# Reshaping a nanobody against a Paenibacillus metal-dependent hydrolase

A loop tyrosine, offering a broad ring for a binder to lean on, marks this site on a metal-dependent hydrolase from Paenibacillus. Here we follow a nanobody against it, comparing each mutant with the parent sequence, the best design so far. All structures and effects on binding are computed, not measured.

Target sequence: MVILPETAAESLAIRFMTYNIQHGMGMDASIDIERTAAVIADAGPDVVFLQEVDRFVSRSGGADQIKRLAELTGLPHAEFGRSIDLDGGEYGNGILSRYPLRRLALLELPGEEPRSALVCRAELSSDPEARQELHLIATHLDYGSERCQLDSALSIRQASKLWRGAPAVLGGDFNAMPGSSVLQELQNGEWRAAPGGLGIPTYPSTKPLCQIDYLLLNHSARWGETSVQAWTEREASDHLPLIMDAVLHF

Starting nanobody: EVQLLESGGGEVQPGGSLRLSCAASGFTFSNAYMSWYRQAPGKQREWVSEIAMFDNTKYAESVKGRFTISRDNAKNTLYLQMSSLRAEDTAVYYCAKVLSSGLFGLPSHWGQGTLVTVKP

Backbone model:
Amino acid sequence: MVILPETAAESLAIRFMTYNIQHGMGMDASIDIERTAAVIADAGPDVVFLQEVDRFVSRSGGADQIKRLAELTGLPHAEFGRSIDLDGGEYGNGILSRYPLRRLALLELPGEEPRSALVCRAELSSDPEARQELHLIATHLDYGSERCQLDSALSIRQASKLWRGAPAVLGGDFNAMPGSSVLQELQNGEWRAAPGGLGIPTYPSTKPLCQIDYLLLNHSARWGETSVQAWTEREASDHLPLIMDAVLHF
Amino acid sequence: EVQLLESGGGEVQPGGSLRLSCAASGFTFSNAYMSWYRQAPGKQREWVSEIAMFDNTKYAESVKGRFTISRDNAKNTLYLQMSSLRAEDTAVYYCAKVLSSGLFGLPSHWGQGTLVTVKP
């Protein structure tokens, strides 16, 4: 159970994680969602952007992985964004949060396989007069087509009316390196990597060589001190988690 | 049209080695997710190995340390180098194109298969 601050804070420190969890499959080829949850809990994030999440799929034992992760990590607020119907269940992206969430949209994105972006709003204070909100966008972009990646960036830009310059974080697996056209296109718009947040290898987990996972902040919001690091859990997925600590000023 | 054609199967003594090949055409090969599967007599088809973006590789526990997946992008060819072969490795081996690692177990296209027999 997460308890919101009783009074509105002037600023808030928040730990974000993005993690492609490979539906709980580790480098041993075993699906084990409890292991995934342990990695998340050990890192201690307040908000998690998840990619490759199964719900009710036979390969993962029919489990509702987003619900299981919320229970096991103690992050009680969870939303799921379907990308594909899969084997009687669903597969897609998720968000876990210590803060209450409201789903605002599920964007359909292009790819060889269908892709999506999940847009949520988190309530950072129990004081209704404070209206301290944070927008969260979780996604997993196409790997094989630069055009699909660019069209996805355009779709996310068009959805910015949902937060209208209020604080927002975009987290996900972009399947693209820092110098890619999609990263340039996002950063030509409202999105920025925190200082030091580019050039951090996240993939493959056992010998990280490339960054393809990102946490981006919207430039118009009042972000203070930040730090970014890869979490060095190498066996629970083929990606490392990426962690961003950020201070948000209201 | 996607086409996958396996070769290199045959009979081998226990402890021996074989290299399987899969000639691929009809798609952009170099970043494609490619896998090997096998099916022993009377058993369900099972995943063996995958090669993904940036040639990141994964292996089933039963073959880890003995099998090596690789590819030659200039020849559009996927390989499986098998060593320290055991009787339980006897199976028809299939090359498969997979949409992504997240859709593991759901290949979009299959080859015809090549038989590997490890003698008793």

Numbering runs sequentially along each chain, not by an antibody scheme. The loop tyrosine is target Tyr143, initially met by Tyr33 in the nanobody's first binding loop, CDR1. CDR2 covers target Tyr203, Pro204 and Cys210 and reaches Asp238, while CDR3 spans target Met25, Arg59, Leu86 and the acidic pair Glu112 and Glu113. Mutations always refer to the binder.

## 1. S100P

Put simply, S100P is predicted to make this binder stick more tightly. In CDR3, Ser100 hydrogen-bonds to target Glu113, whereas proline rests against target Tyr143. Binder Leu99 and Gly102 lose backbone hydrogen bonds, but Ser101 gains its own to target Arg59 and Glu113 and meets Tyr91. Proline's rigid ring may steady this rearranged loop. The mutation is carried forward.

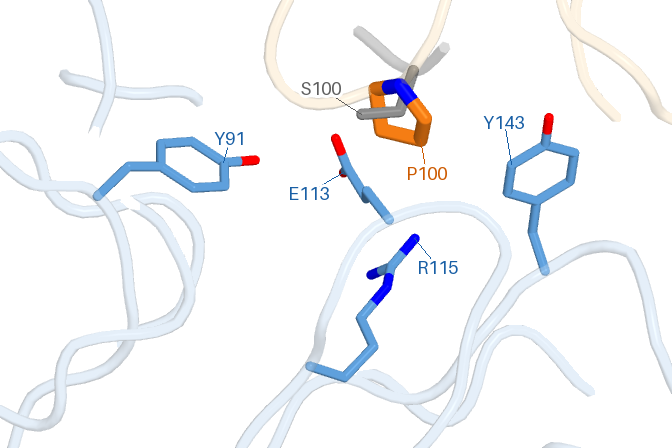
S100P near target Glu113 and Tyr143, with the old side chain gray, the new one orange and target residues blue. Throughout, dashed lines are the polar contacts of just the one model drawn; the description keeps to bonds found in a majority of the models.

## 2. F27K, N31D and G102D

Together, F27K, N31D and G102D are strongly unfavorable for predicted binding. In the parent sequence, CDR1's Phe27 and Asn31 and CDR3's Gly102 only graze target Glu112, Tyr143 and Arg59, respectively. The mutant cannot be placed reliably on the target, so contacts do not explain the loss, and no single mutation can be blamed. All three are dropped.

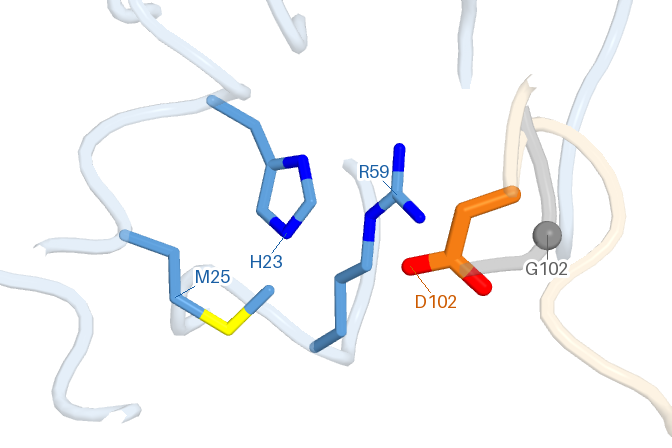
G102D beside target His23, Met25 and Arg59.

## 3. F104V

In comparison to the parent sequence, the binder carrying F104V shows a large loss of predicted affinity. Phe104 in CDR3 lies against target Met25, a common pairing of aromatic ring and sulfur-bearing side chain. The mutant yields no trustworthy complex, but valine may be too short to cover this patch. Phenylalanine stays.

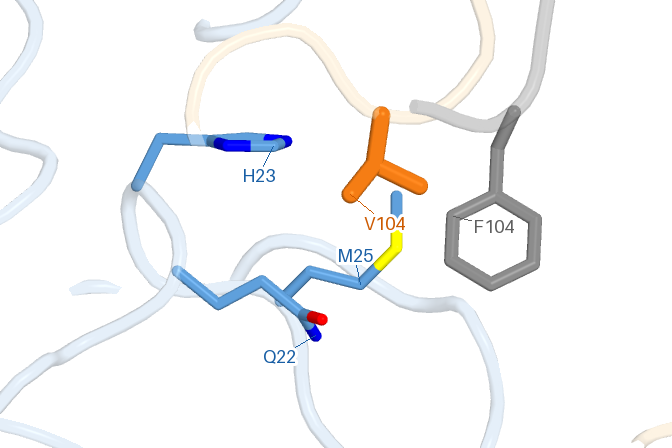
F104V laid onto the parent's pose, near target Gln22, His23 and Met25.

## 4. F54W

The F54W mutation severely compromises modelled affinity. Phe54 in CDR2 nestles among target Met177, Tyr203, Cys210 and Ile212, a largely nonpolar cluster suited to an aromatic ring. Tryptophan's double ring may be too bulky there, although the mutant's binding geometry is too uncertain to show a clash. The parent sequence stands.

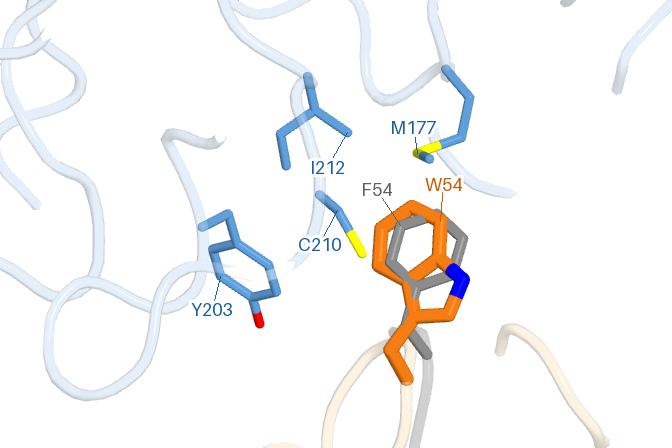
F54W among target Met177, Tyr203, Cys210 and Ile212.

## 5. Y33T

Put simply, Y33T is expected to make this binder stick far less tightly. Tyr33 leans on target Tyr143, and the short, branched threonine probably cannot reach as far. No dependable model of the mutant complex is available to check this. Tyr33 is retained.

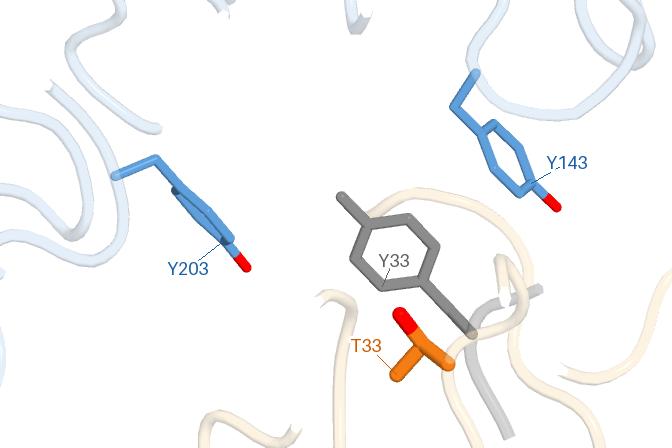
Y33T near target Tyr143 and Tyr203.

## 6. M53R

M53R is favorable for computed binding. Met53 in CDR2 touches target Tyr143, Asn175 and Tyr203. Arginine keeps the Tyr143 contact, hydrogen-bonds to both the side chain and backbone of Asn175, and bonds through its own backbone to Tyr203. Its nonpolar stem and polar tip seem to suit this mixed surface, even though binder Phe54 loses touch with target Met177. Arg53 joins the parent sequence.

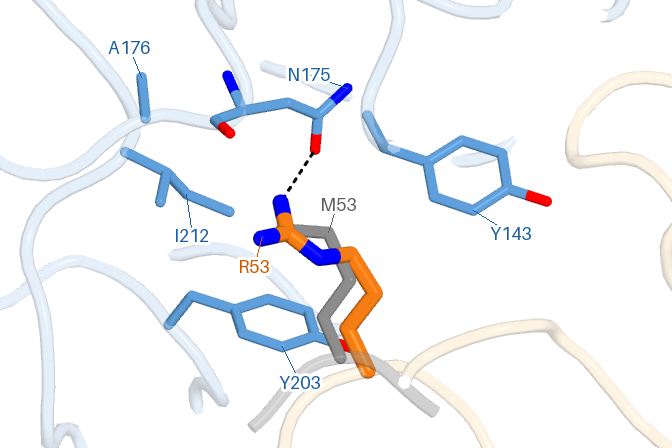
M53R with target Tyr143, Asn175 and Tyr203.

## 7. Y33W

Compared with the parent sequence, the binder carrying Y33W shows a steep fall in predicted affinity. Tyrosine's contact with target Tyr143 gives way to a complex with no clear arrangement. An aromatic side chain is apparently not enough, and tryptophan's size or shape may fit poorly. The mutant is discarded.

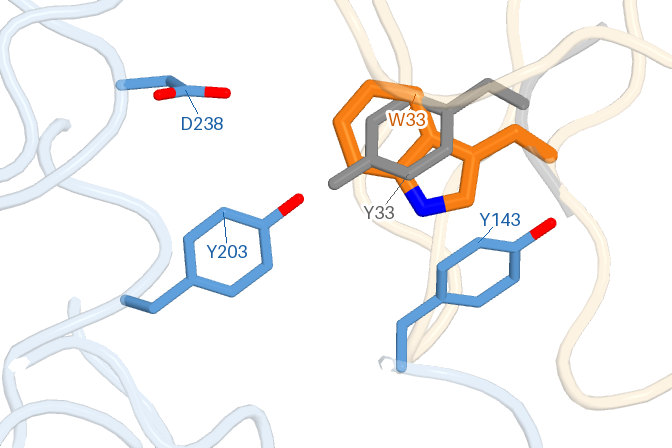
Y33W near target Tyr143, Tyr203 and Asp238.

## 8. Y33F

The Y33F mutation sharply reduces computed affinity. Phenylalanine sits against target Tyr143 as tyrosine does, so the contacts leave the loss unexplained. Since only a hydroxyl is removed, we can infer that a polar tip matters here, even without a visible hydrogen bond to the target. The parent sequence is unchanged.

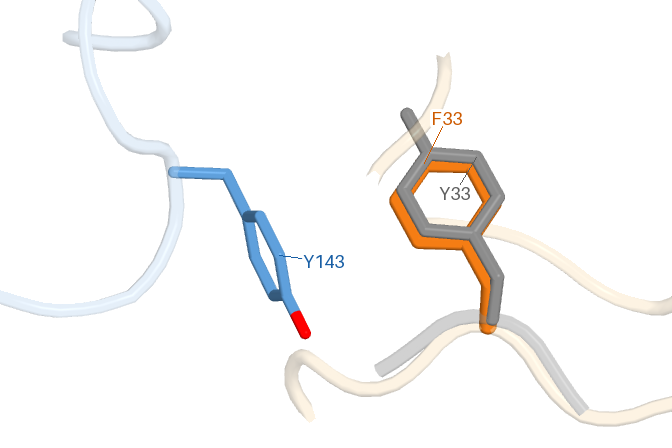
Y33F beside target Tyr143.

## 9. K58R

Put simply, K58R tightens this binder's predicted grip. At this stage, Lys58 in CDR2 hydrogen-bonds to target Gln22 and touches Met27. Arginine preserves both interactions and adds contact with target Met25, a hydrogen bond to the Gly26 backbone and a salt bridge with Asp238. Its flat guanidinium group can serve several partners at once, which probably explains the gain. Arg58 is carried forward.

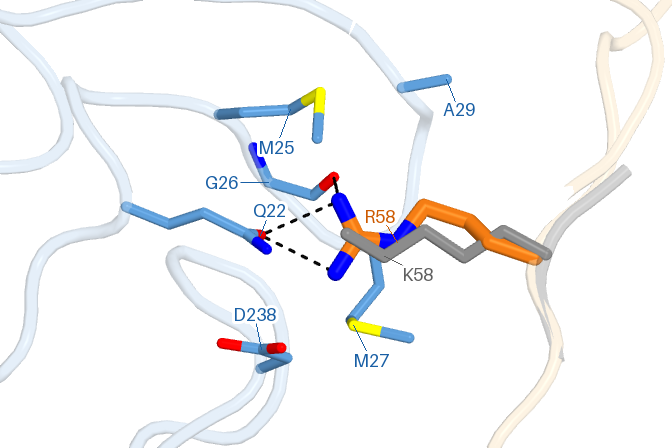
K58R with target Gln22, Met25, Gly26, Met27 and Asp238.

## 10. N31I, Y33R and N56V

The combination of N31I, Y33R and N56V is favorable for modelled binding. Ile31 in CDR1 and Val56 in CDR2 inherit the asparagines' contacts with target Tyr143 and Pro204, respectively, presenting nonpolar surfaces to those rings. Position 33 trades its Tyr143 contact for a salt bridge with target Asp238.

Meanwhile, binder Arg58 loses its bridge to Asp238, and Arg53 a hydrogen bond to target Asn175. Binder Phe54 gains contact with target Leu209, and binder Leu103 with target His23. The credit belongs to the set, and all three mutations are kept.

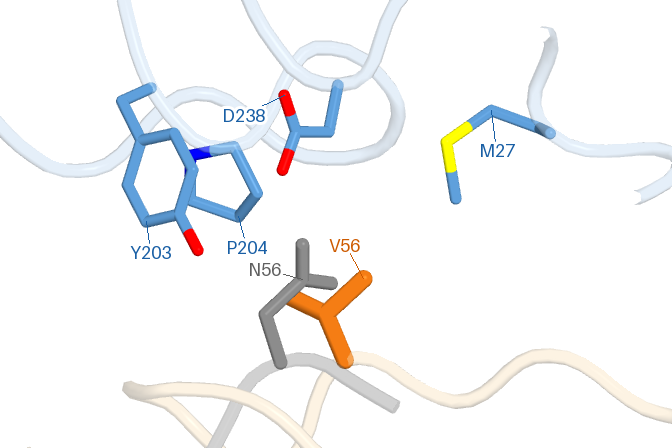
N56V near target Met27, Tyr203, Pro204 and Asp238.

## 11. P107A

In comparison to the parent sequence, the binder carrying P107A shows essentially no change in predicted affinity. Neither residue at this CDR3 position makes lasting contact with the target, which may explain the tolerance. Binder Ser101 parts from target Ile84 at little apparent cost. With nothing gained, Pro107 stays.

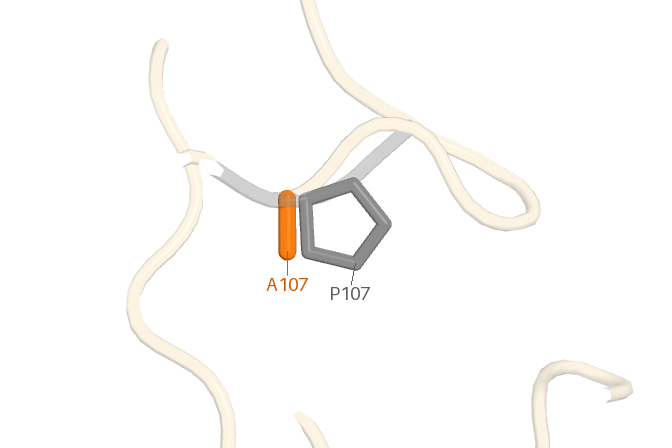
P107A, with no target residue close enough to be drawn.

## 12. R33S

The R33S mutation badly compromises expected affinity. Serine has neither the charge nor the length to reproduce arginine's salt bridge with target Asp238, and the mutant finds no convincing position on the target. Across the variants tried, position 33 seems to prefer a long side chain ending in a hydrogen-bond donor, as in tyrosine and arginine. Arg33 is retained.

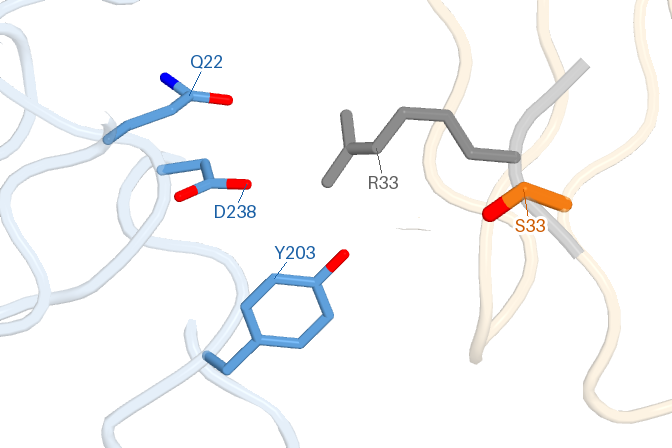
R33S near target Gln22, Tyr203 and Asp238.

## 13. I31P, F54K and K97R

Put simply, I31P, F54K and K97R together are predicted to make this binder stick much less tightly. Pro31 still touches target Tyr143. Lys54 keeps target Tyr203 and Cys210 but loses Pro204 and Leu209. In CDR3, Arg97 maintains the salt bridge with target Glu112 and adds a hydrogen bond to Tyr143, while binder Arg53 regains bonds to target Asn175 and Tyr203.

Extra hydrogen bonds thus guarantee nothing. A charge in the nonpolar cluster or a proline straining CDR1 could be responsible, but the effects cannot be separated. None is adopted.

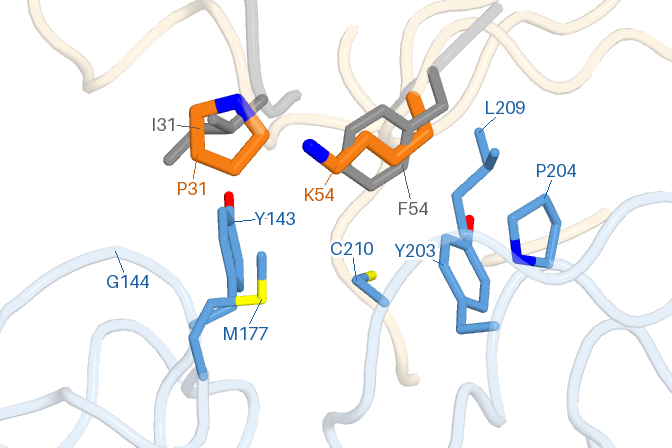
F54K and I31P with target Tyr143, Tyr203, Pro204, Leu209 and Cys210.

## 14. R58L

R58L is highly unfavorable for computed binding. Arg58 hydrogen-bonds to target Gln22 and the Gly26 backbone while lying along Met25, Met27 and Ala29. Leucine retains only Met27. Binder Leu103 and Phe104 also lose contact with target His23 and the target's own Ile31, respectively. This target loop appears to need reach and hydrogen bonding as well as nonpolar contact. Arg58 stays.

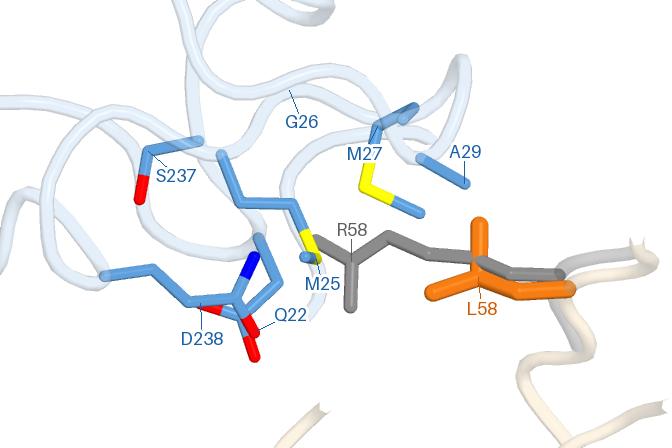
R58L with target Gln22, Met25, Gly26, Met27 and Ala29.

## 15. T57A, R58K and P100S

Compared with the parent sequence, the binder carrying T57A, R58K and P100S shows a large loss of modelled affinity. In CDR2, Ala57 gives up threonine's faint touch on target Met27, and Lys58 holds target Gln22 and Met27 but loses Met25, Gly26 and Ala29. Ser100 exchanges contact with target Tyr143 for a backbone hydrogen bond to Glu113. Undoing two earlier gains plausibly explains the drop, though T57A's share is unknown. The mutant is set aside.

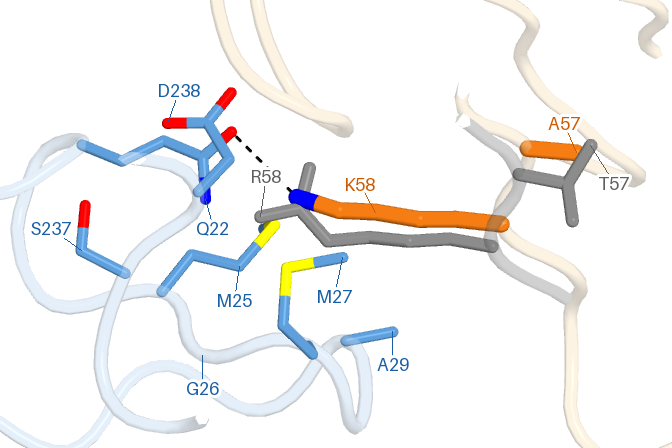
R58K and T57A near target Gln22, Met25, Gly26, Met27 and Ala29.

## What this target wants

The best design emerges from mutant 10 and carries N31I, Y33R, M53R, N56V, K58R and S100P. It is predicted to bind far better than the starting nanobody, with a confidently modelled interface.

Final sequence: EVQLLESGGGEVQPGGSLRLSCAASGFTFSIARMSWYRQAPGKQREWVSEIARFDVTRYAESVKGRFTISRDNAKNTLYLQMSSLRAEDTAVYYCAKVLPSGLFGLPSHWGQGTLVTVKP

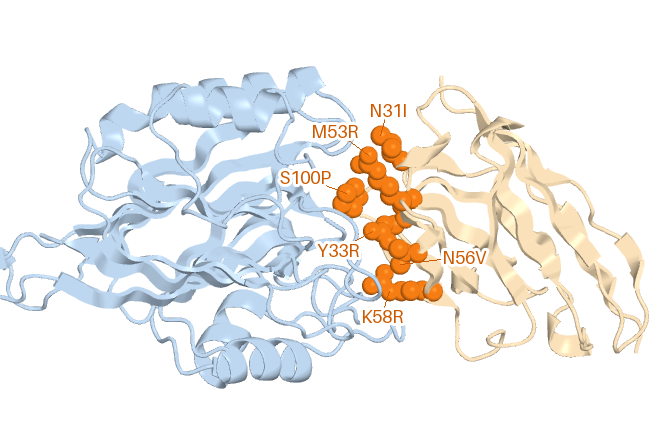
The final complex, with the target pale blue, the binder pale orange and side chains that differ from the start as orange spheres.

The predictions favor long, positively charged side chains at the polar anchors: Arg33 for target Asp238, Lys97 for target Glu112, and Arg58 for the target loop from Gln22 to Ala29. Arginine is also preferred to methionine at position 53, although its contacts do not persist in the final model.

Elsewhere, they favor well-fitted nonpolar groups: Phe54 against target Tyr203, Pro204, Leu209 and Cys210, Phe104 against target Met25, and Pro100 against target Tyr143. Binder Ile31 on Tyr143 and Val56 on Pro204 fit this pattern, but are supported only in combination with Arg33.

They argue against enlarging Phe54, shrinking Phe104, shortening Arg58, or giving position 33 a side chain that is short or lacks a polar tip.